# Fitting an antibody to a helix and its neighboring strands on YbeY

This site on YbeY, a bacterial endoribonuclease, posed a problem of mixed chemistry. A helix and the nearby strands set acidic, basic, amide and hydrophobic side chains close together, so an antibody had to cover nonpolar surface without leaving polar groups unpartnered. All structures and outcomes here came from computation, and every statement about binding is a prediction, not a measurement.

Target sequence: MKLVIQNVSGQRLPGKTSAILNKIFNKFFSKKLKEITVRFVSDRQMIELNGQFKNKKYSTDVLAFDSGDIAVCIDAAKRQCRELKHSLRRELLHLAVHGLLHIEGMSDDTEKKRELMNIKTEKLLDASASR

Starting antibody Fv: VH: QVQLTESGPGLVAPSQSLSITCTVSGFSLTDDGVHWVRQPPGKGLEWLVVIRSAGITGYNSALKSRLSISKDNSKSQVFLKMNSLQTDDTAMYYCARMLFEDYWGQGTTLTVSS VL: DIELTQSPATLSVTPGDSVSLSCRASQSVNQNLHWYQQKSHESPRLLIKYATSLESGIPSRFSGSGSGTDFTLSINSVETEDFGMYFCQQLGLRSATFGGGTKLEIK

Computed backbone of the complex, before any changes:
Amino acid sequence: MKLVIQNVSGQRLPGKTSAILNKIFNKFFSKKLKEITVRFVSDRQMIELNGQFKNKKYSTDVLAFDSGDIAVCIDAAKRQCRELKHSLRRELLHLAVHGLLHIEGMSDDTEKKRELMNIKTEKLLDASASR
Amino acid sequence: QVQLTESGPGLVAPSQSLSITCTVSGFSLTDDGVHWVRQPPGKGLEWLVVIRSAGITGYNSALKSRLSISKDNSKSQVFLKMNSLQTDDTAMYYCARMLFEDYWGQGTTLTVSS
Amino acid sequence: DIELTQSPATLSVTPGDSVSLSCRASQSVNQNLHWYQQKSHESPRLLIKYATSLESGIPSRFSGSGSGTDFTLSINSVETEDFGMYFCQQLGLRSATFGGGTKLEIK
């Protein structure tokens, strides 16, 4: 199983974002998932993706597709990290892991399921950062 | 005032390569994707390839080994290449923007003949 | 790969008849199934998107139904301008398929 990371947004990622995401993937996902691509995109690019497919209406910050493609919106992450008072890097990793969990089959279409996914996402992020 | 315009060689010999350009106006390639579709004379539509605003590409699996797509956002151009042409590649070739706002070019005819 | 099978291949009708065109997918496409019309010497024209949504500017005599694998385009009281080819289309992130088409012709 392979993770491909691309940044097509025209904006720089915070340092070590790709390296940490690779570590999380290799430790927790690499034996469970097919080939996965995570793309960091802009608001404008996300509008095309979200507008063309019958996706859940609240997924404007991250989208996950059965093809193994994940799109993470940097502009949304910038807005959300300010609101949540943590780093842009932390938010980008949170959204990417959220997408990985969706591809694994976890859902967030109810408030309870959203909380469970958020708890698992934070657990994975904390386990990778503890070293 | 969205417009898509195909331009290509018209006539190509077998075994050669096709290059067709789609020039767009009225929208930006950073905002929406472009598809290529062909139609042999008297036959149906065959989807070939897409390049999306974020650079995500998808290919018709039967033709993937012969197809490539690229774009130049600053020139508002999308480029289709197809290698190893045969006579059954003779068709009208369209570029199109689909669904979000659905617009098609007029098409350009490719004839593959010796 | 997803295959789309359209039937019938040809449908001969008199103006004023009501007709239904079938499209079947080899696997579920949920509601991501679209219908195009193509008249002689013209580019395709979108009629119905997402199985049931009428595209702006398309007459209300056109309607779509279905979900999953079985889809229908209906034309209530065919008019002379409706004769031509009809294609269903499945559209995904990195792939798409057109059906083989149904020719609607005057009887």

HC and LC mark the antibody's heavy and light chains, each numbered sequentially, and residues without a prefix belong to the target. Each mutant was compared with the parent, the best design up to that point.

At the start, HC Asp31 formed a salt bridge with Arg44, while HC Gly33, HC Arg52 and HC Ser53 gathered around Glu48 on the helix. LC Tyr50 hydrogen-bonded to the backbone of Gly51 and Gln52. LC Leu93 lay against Phe53, Phe65 and Asp69, and LC Arg94 paired with Asp69.

## The helix and the surrounding loops

HC Asp31Thr/HC Ser53Trp/LC Gly92Ala/LC Leu93Gly was computed to be strongly unfavorable. The model gave no reliable placement for this mutant. The side chains serving Arg44, Glu48 and the Phe53/Phe65 patch had all been replaced together, so no single loss could be blamed.

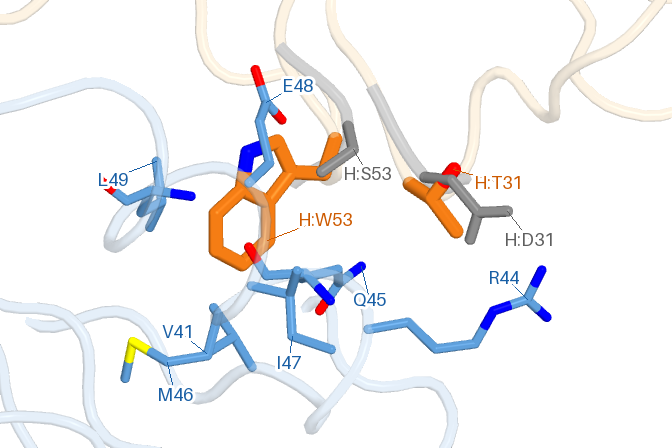
HC Ser53Trp and HC Asp31Thr are overlaid on the parent's pose near Arg44 and Glu48, with old side chains gray, new ones orange and target residues blue. In every panel, a dashed line is a polar contact in that particular model; the discussion ignores those that don't recur across predictions.

LC Gln31Lys, in CDR-L1, was computed to be strongly favorable and became the parent. Neither side chain held a steady target contact, leaving the gain without a direct explanation. Elsewhere, HC Thr30 gained a hydrogen bond to Arg44 and HC Phe100 settled against Gly51, while HC Ile56 and LC Tyr50 lost some packing.

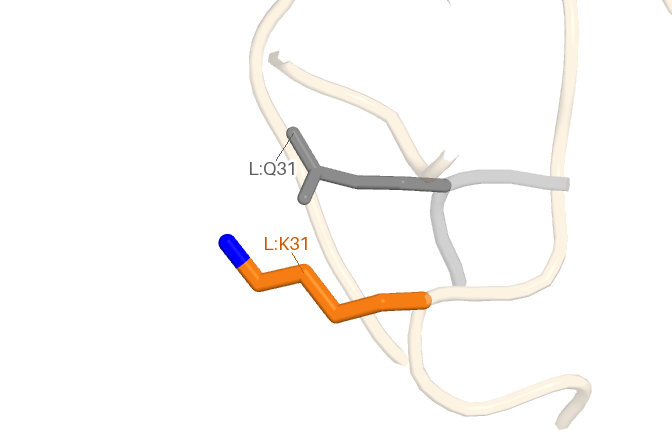
LC Gln31Lys is shown, with no target residue near enough to draw.

The pair HC Ser53Gly/HC Phe100Leu was computed to be unfavorable. Glycine kept the backbone hydrogen bond to Glu48 but lacked the hydroxyl for the side-chain bond. In CDR-H3, leucine still touched Gly51 and Lys57 but missed Asn55. Either loss could have mattered.

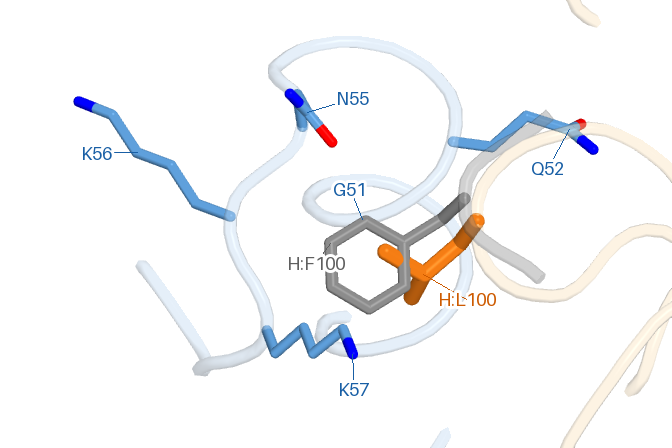
HC Phe100Leu is shown beside Gly51, Asn55 and Lys57.

For HC Asp32Ile, in CDR-H1, the computed effect was unfavorable. The aspartate had sat near the like charge of Glu48, which isoleucine only grazed. HC Phe100 also lost its packing on Asn55 and Lys57, suggesting that removing a repulsion did not make up for disturbing a neighboring loop.

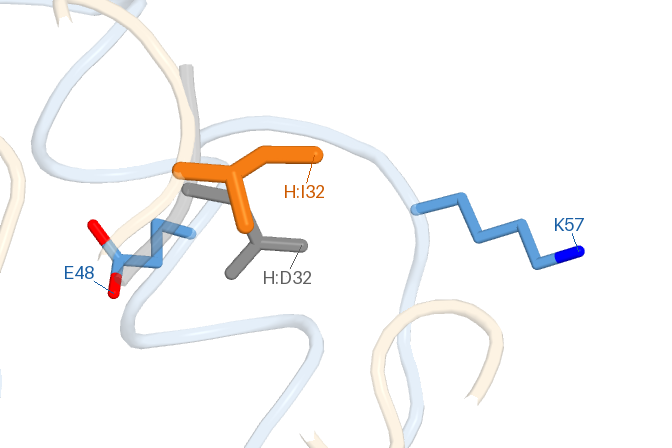
HC Asp32Ile is shown with Glu48 and Lys57.

HC Arg52Thr, in CDR-H2, was computed to be very unfavorable. Arginine had formed a salt bridge with Glu48, hydrogen-bonded to Gln52 and packed against Glu48 and Phe53. The short threonine merely rested on Glu48 and Leu49, apparently unable to span the helix face. The pose shifted, and HC Asp31 lost its salt bridge to Arg44.

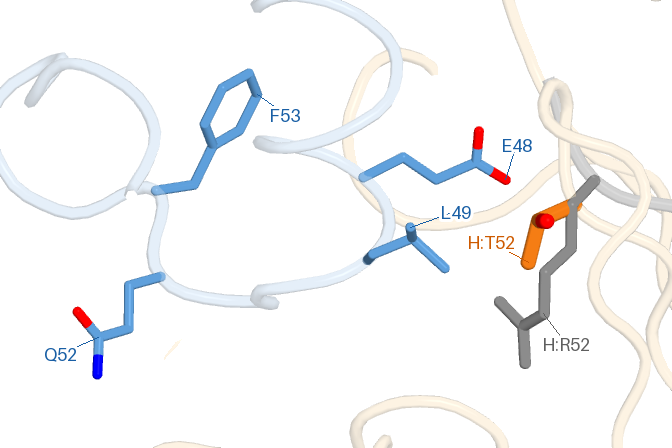
HC Arg52Thr is shown facing Glu48, Leu49, Gln52 and Phe53.

HC Phe100Glu/LC Asn32Ser was computed to be unfavorable. Glutamate gained a salt bridge with Lys57 and stayed against Gly51, but gave up the ring's packing on Asn55 and Lys57. The serine lost a faint contact with Phe53. An exposed ion pair competes with water and may have repaid little of this.

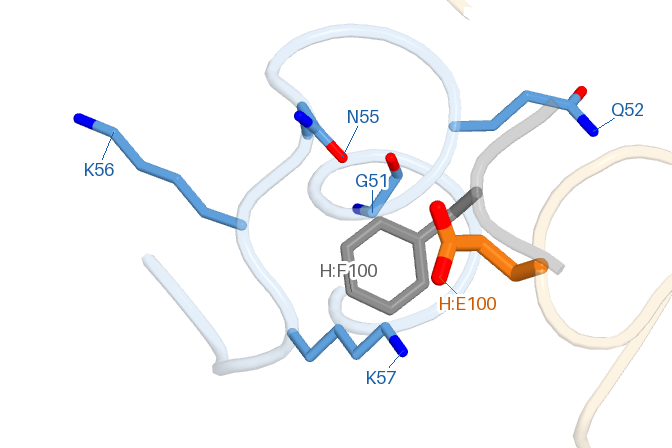
HC Phe100Glu is shown near Gly51, Asn55 and Lys57.

With HC Gly33Asn/HC Arg52Ile/HC Phe100His/LC Gly92Tyr, the computed result was strongly unfavorable. No dependable pose emerged. The Glu48 salt bridge was necessarily gone, and side chains replacing the glycines may have crowded the helix, but these effects could not be separated.

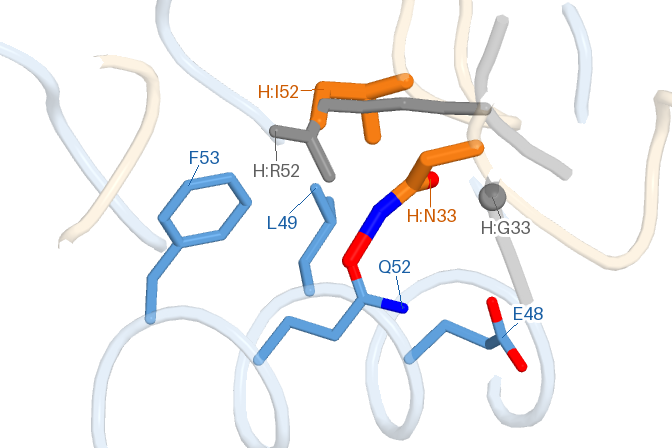
HC Arg52Ile and HC Gly33Asn are shown with Glu48, Gln52 and Phe53.

HC Arg52Trp on its own was computed to be very unfavorable. In a shifted pose, the indole packed only on Gln52, leaving Glu48 and Phe53. HC Ala54 also left Gln45, and HC Met98 lost its backbone hydrogen bond to Gln52. The ring seemed to fit poorly among this parent's loops.

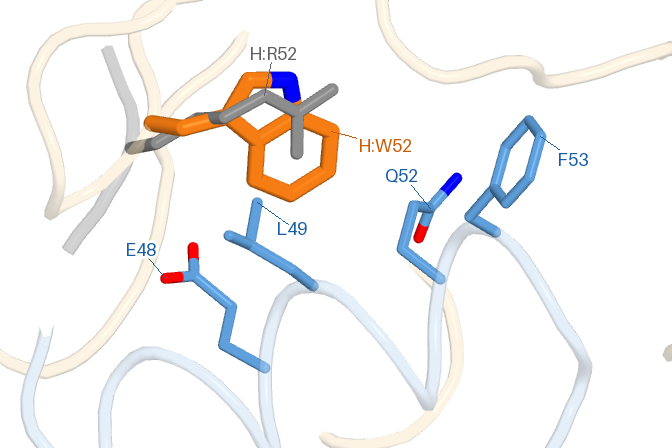
HC Arg52Trp is shown against Glu48, Leu49, Gln52 and Phe53.

HC Arg52Lys was computed to be unfavorable. Lysine kept the Glu48 salt bridge, bonded to that residue's backbone and packed on Leu49, but the pose moved and it reached neither Gln52 nor Phe53. Positive charge alone apparently could not replace arginine's broad, flat end.

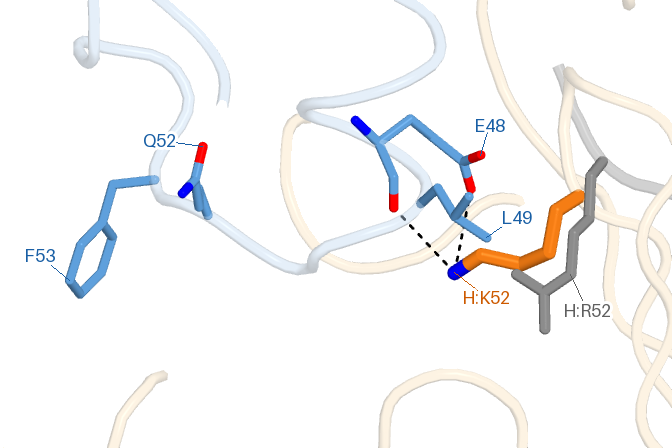
HC Arg52Lys is shown with Glu48, Leu49, Gln52 and Phe53.

## The light chain and the Phe53/Phe65 patch

LC Lys49Leu/LC Tyr50Phe/LC Leu91Tyr/LC Leu93His was computed to be strongly unfavorable. Leucine could not keep the framework lysine's hydrogen bond to Asn55. Phenylalanine packed on Gln52, Phe53 and Lys54 but had no hydroxyl for the target backbone. LC Tyr91 only brushed Gln52, LC His93 only brushed Phe65, and the pose shifted. Polar and nonpolar contacts had been lost together.

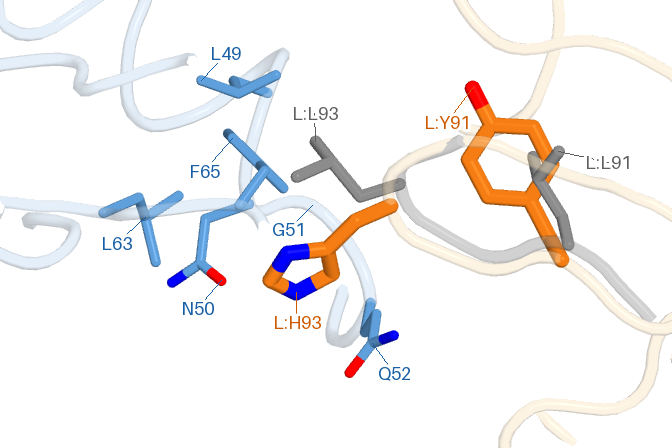
LC Leu93His and LC Leu91Tyr are shown near Gln52 and Phe65, with the parent overlaid on the new pose.

The single change LC Leu93Met, in CDR-L3, was computed to be unfavorable. Methionine kept Phe65 and reached Asn50, but left Phe53 and Asp69. The branched leucine probably suited this patch better than a slender, flexible chain.

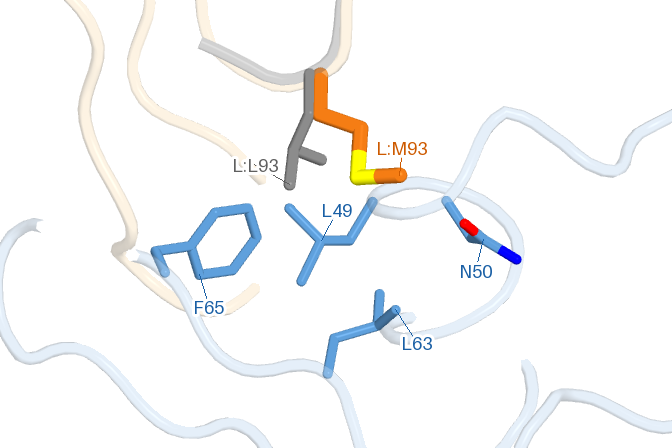
LC Leu93Met is shown near Asn50 and Phe65, with the parent overlaid on the new pose.

For HC Arg52Leu/LC Leu93Phe, the computed outcome was very unfavorable. The heavy-chain leucine only packed on Glu48, without arginine's polar bonds. Phenylalanine spread over Arg39, Leu49, Phe65 and Asp69, but neither new residue held Phe53, which may have contributed.

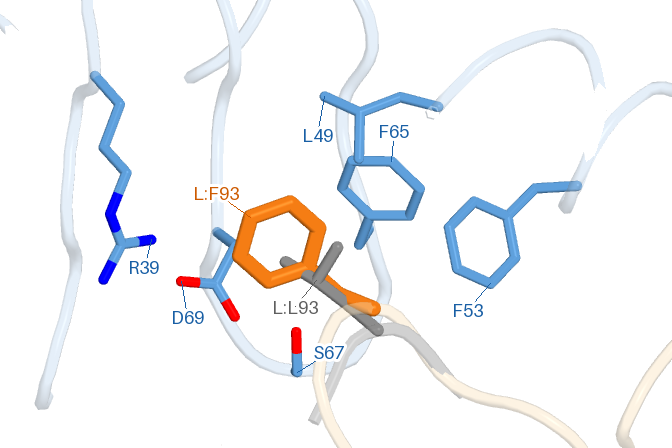
LC Leu93Phe is shown among Arg39, Leu49, Phe53, Phe65 and Asp69.

## Glu48, Gln52 and the Asp69 edge

HC Asp32Arg/HC Arg52Trp/HC Leu99Pro/HC Phe100Leu was computed to be favorable and became the parent. Tryptophan now lay across Glu48, Gln52 and Phe53. HC Arg32 removed the like charge near Glu48 while hardly touching it, and proline drew back from Gln52. HC Leu100 made a backbone hydrogen bond to Gln52 as HC Met98 lost its own. Because the tryptophan had fared badly alone, its neighbors presumably helped seat it, though no individual change could be credited.

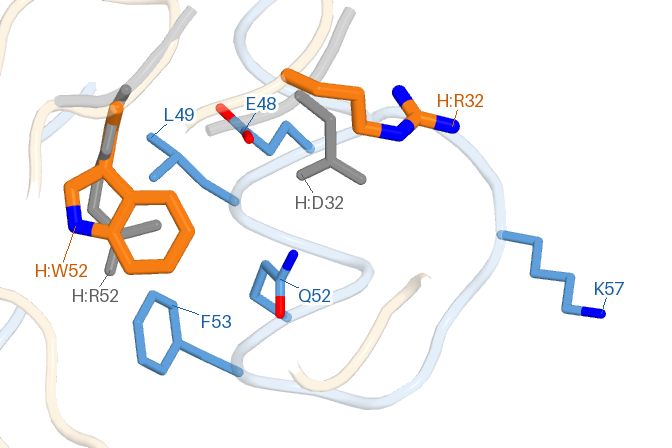
HC Arg52Trp and HC Asp32Arg are shown with Glu48, Gln52 and Phe53.

HC Arg32Ser/HC Ser53Asp/HC Leu100Trp/LC Arg94Tyr was computed to be strongly unfavorable. The complex could not be modelled with confidence. Placing a carboxylate where serine had bonded to Glu48 and removing the salt bridge to Asp69 were both plausible causes.

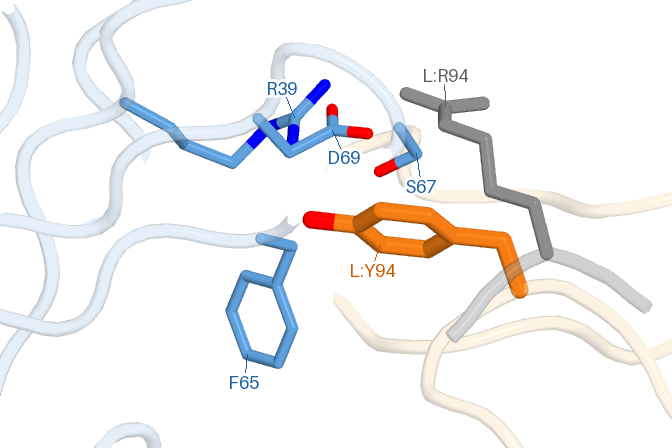
LC Arg94Tyr is overlaid on the parent's pose near Arg39 and Asp69.

The computed effect of HC Thr57Ile/LC Gly92Ser was favorable, and both changes were carried forward. HC position 57 made no steady target contact before or after, and the serine, like the glycine, only skimmed Phe53. The contacts did not account for the improvement.

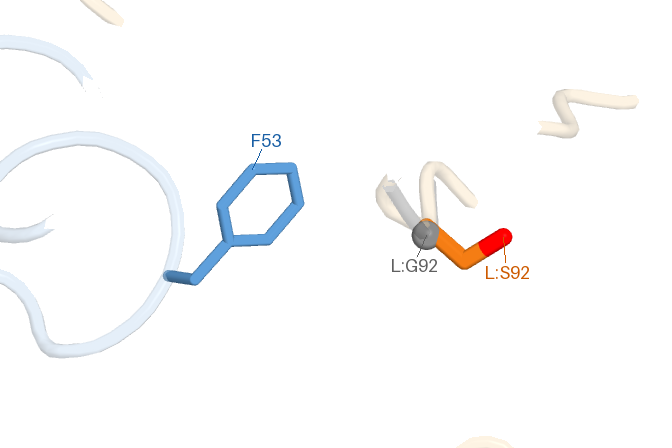
LC Gly92Ser is shown beside Phe53.

HC Trp52Leu/LC Leu93Phe was computed to be very unfavorable. This time phenylalanine kept all of LC Leu93's partners and added Arg39 and Leu49. The heavy-chain leucine, however, touched only Glu48, and HC Leu100 lost its bond to Gln52. That pointed toward lost coverage of the helix, although neither change was tested alone.

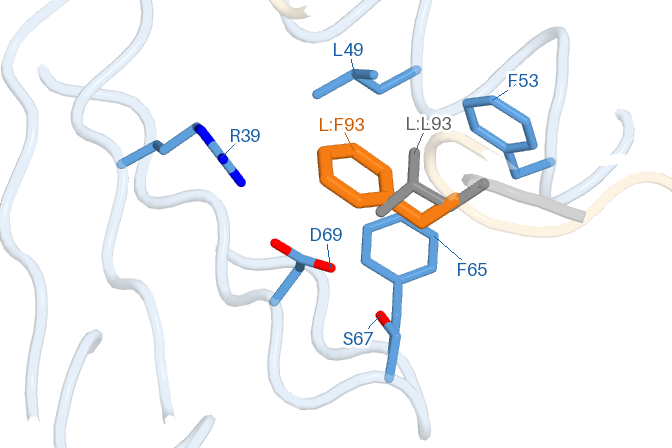
LC Leu93Phe is shown with Arg39, Leu49, Phe53, Phe65 and Asp69.

HC Ser53Ala/LC Tyr50Gln/LC Leu93Val/LC Arg94Gly was computed to be strongly unfavorable. Alanine kept only the backbone bond to Glu48, and glutamine touched Asn55 without tyrosine's bonds to Gly51 and Gln52. Valine held Phe53 and Phe65, but it and the glycine both left Asp69. The smaller side chains had thinned the interface in several places at once.

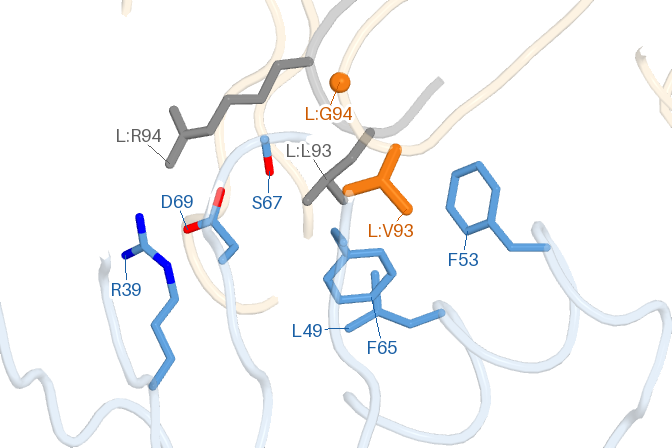
LC Leu93Val and LC Arg94Gly are shown near Phe53, Phe65 and Asp69.

## The whole interface

The best design combined HC Asp32Arg/HC Arg52Trp/HC Thr57Ile/HC Leu99Pro/HC Phe100Leu with LC Gln31Lys/LC Gly92Ser. It was computed to be far more favorable than the start, with a confidently predicted interface.

Final antibody Fv: VH: QVQLTESGPGLVAPSQSLSITCTVSGFSLTDRGVHWVRQPPGKGLEWLVVIWSAGIIGYNSALKSRLSISKDNSKSQVFLKMNSLQTDDTAMYYCARMPLEDYWGQGTTLTVSS VL: DIELTQSPATLSVTPGDSVSLSCRASQSVNKNLHWYQQKSHESPRLLIKYATSLESGIPSRFSGSGSGTDFTLSINSVETEDFGMYFCQQLSLRSATFGGGTKLEIK

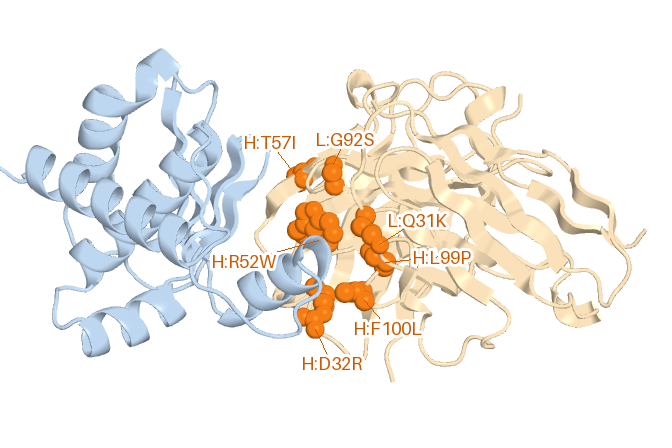
The final complex is shown with the target pale blue, the antibody pale orange and side chains that differ from the start as orange spheres.

The predictions favored a long, flat side chain at HC 52 that spanned Glu48, Gln52 and Phe53. Arginine served in the original loops, and tryptophan only alongside other heavy-chain changes. They also favored branched leucine over methionine at LC 93, against Phe53, Phe65 and Asp69.

Around that core, every favored design kept an acid at HC 31 for Arg44, glycine at HC 33 and a small hydroxyl at HC 53 for Glu48, tyrosine at LC 50 for the Gly51/Gln52 backbone, and arginine at LC 94 for Asp69. These were only altered in combinations, so their individual importance remained less certain.

The predictions argued against short or narrow side chains at HC 52, against stripping several polar contacts at once, and against assuming that a new salt bridge or a removed repulsion would suffice. They also supported exploring loop positions just outside the contact surface, where changes could be favorable without touching YbeY.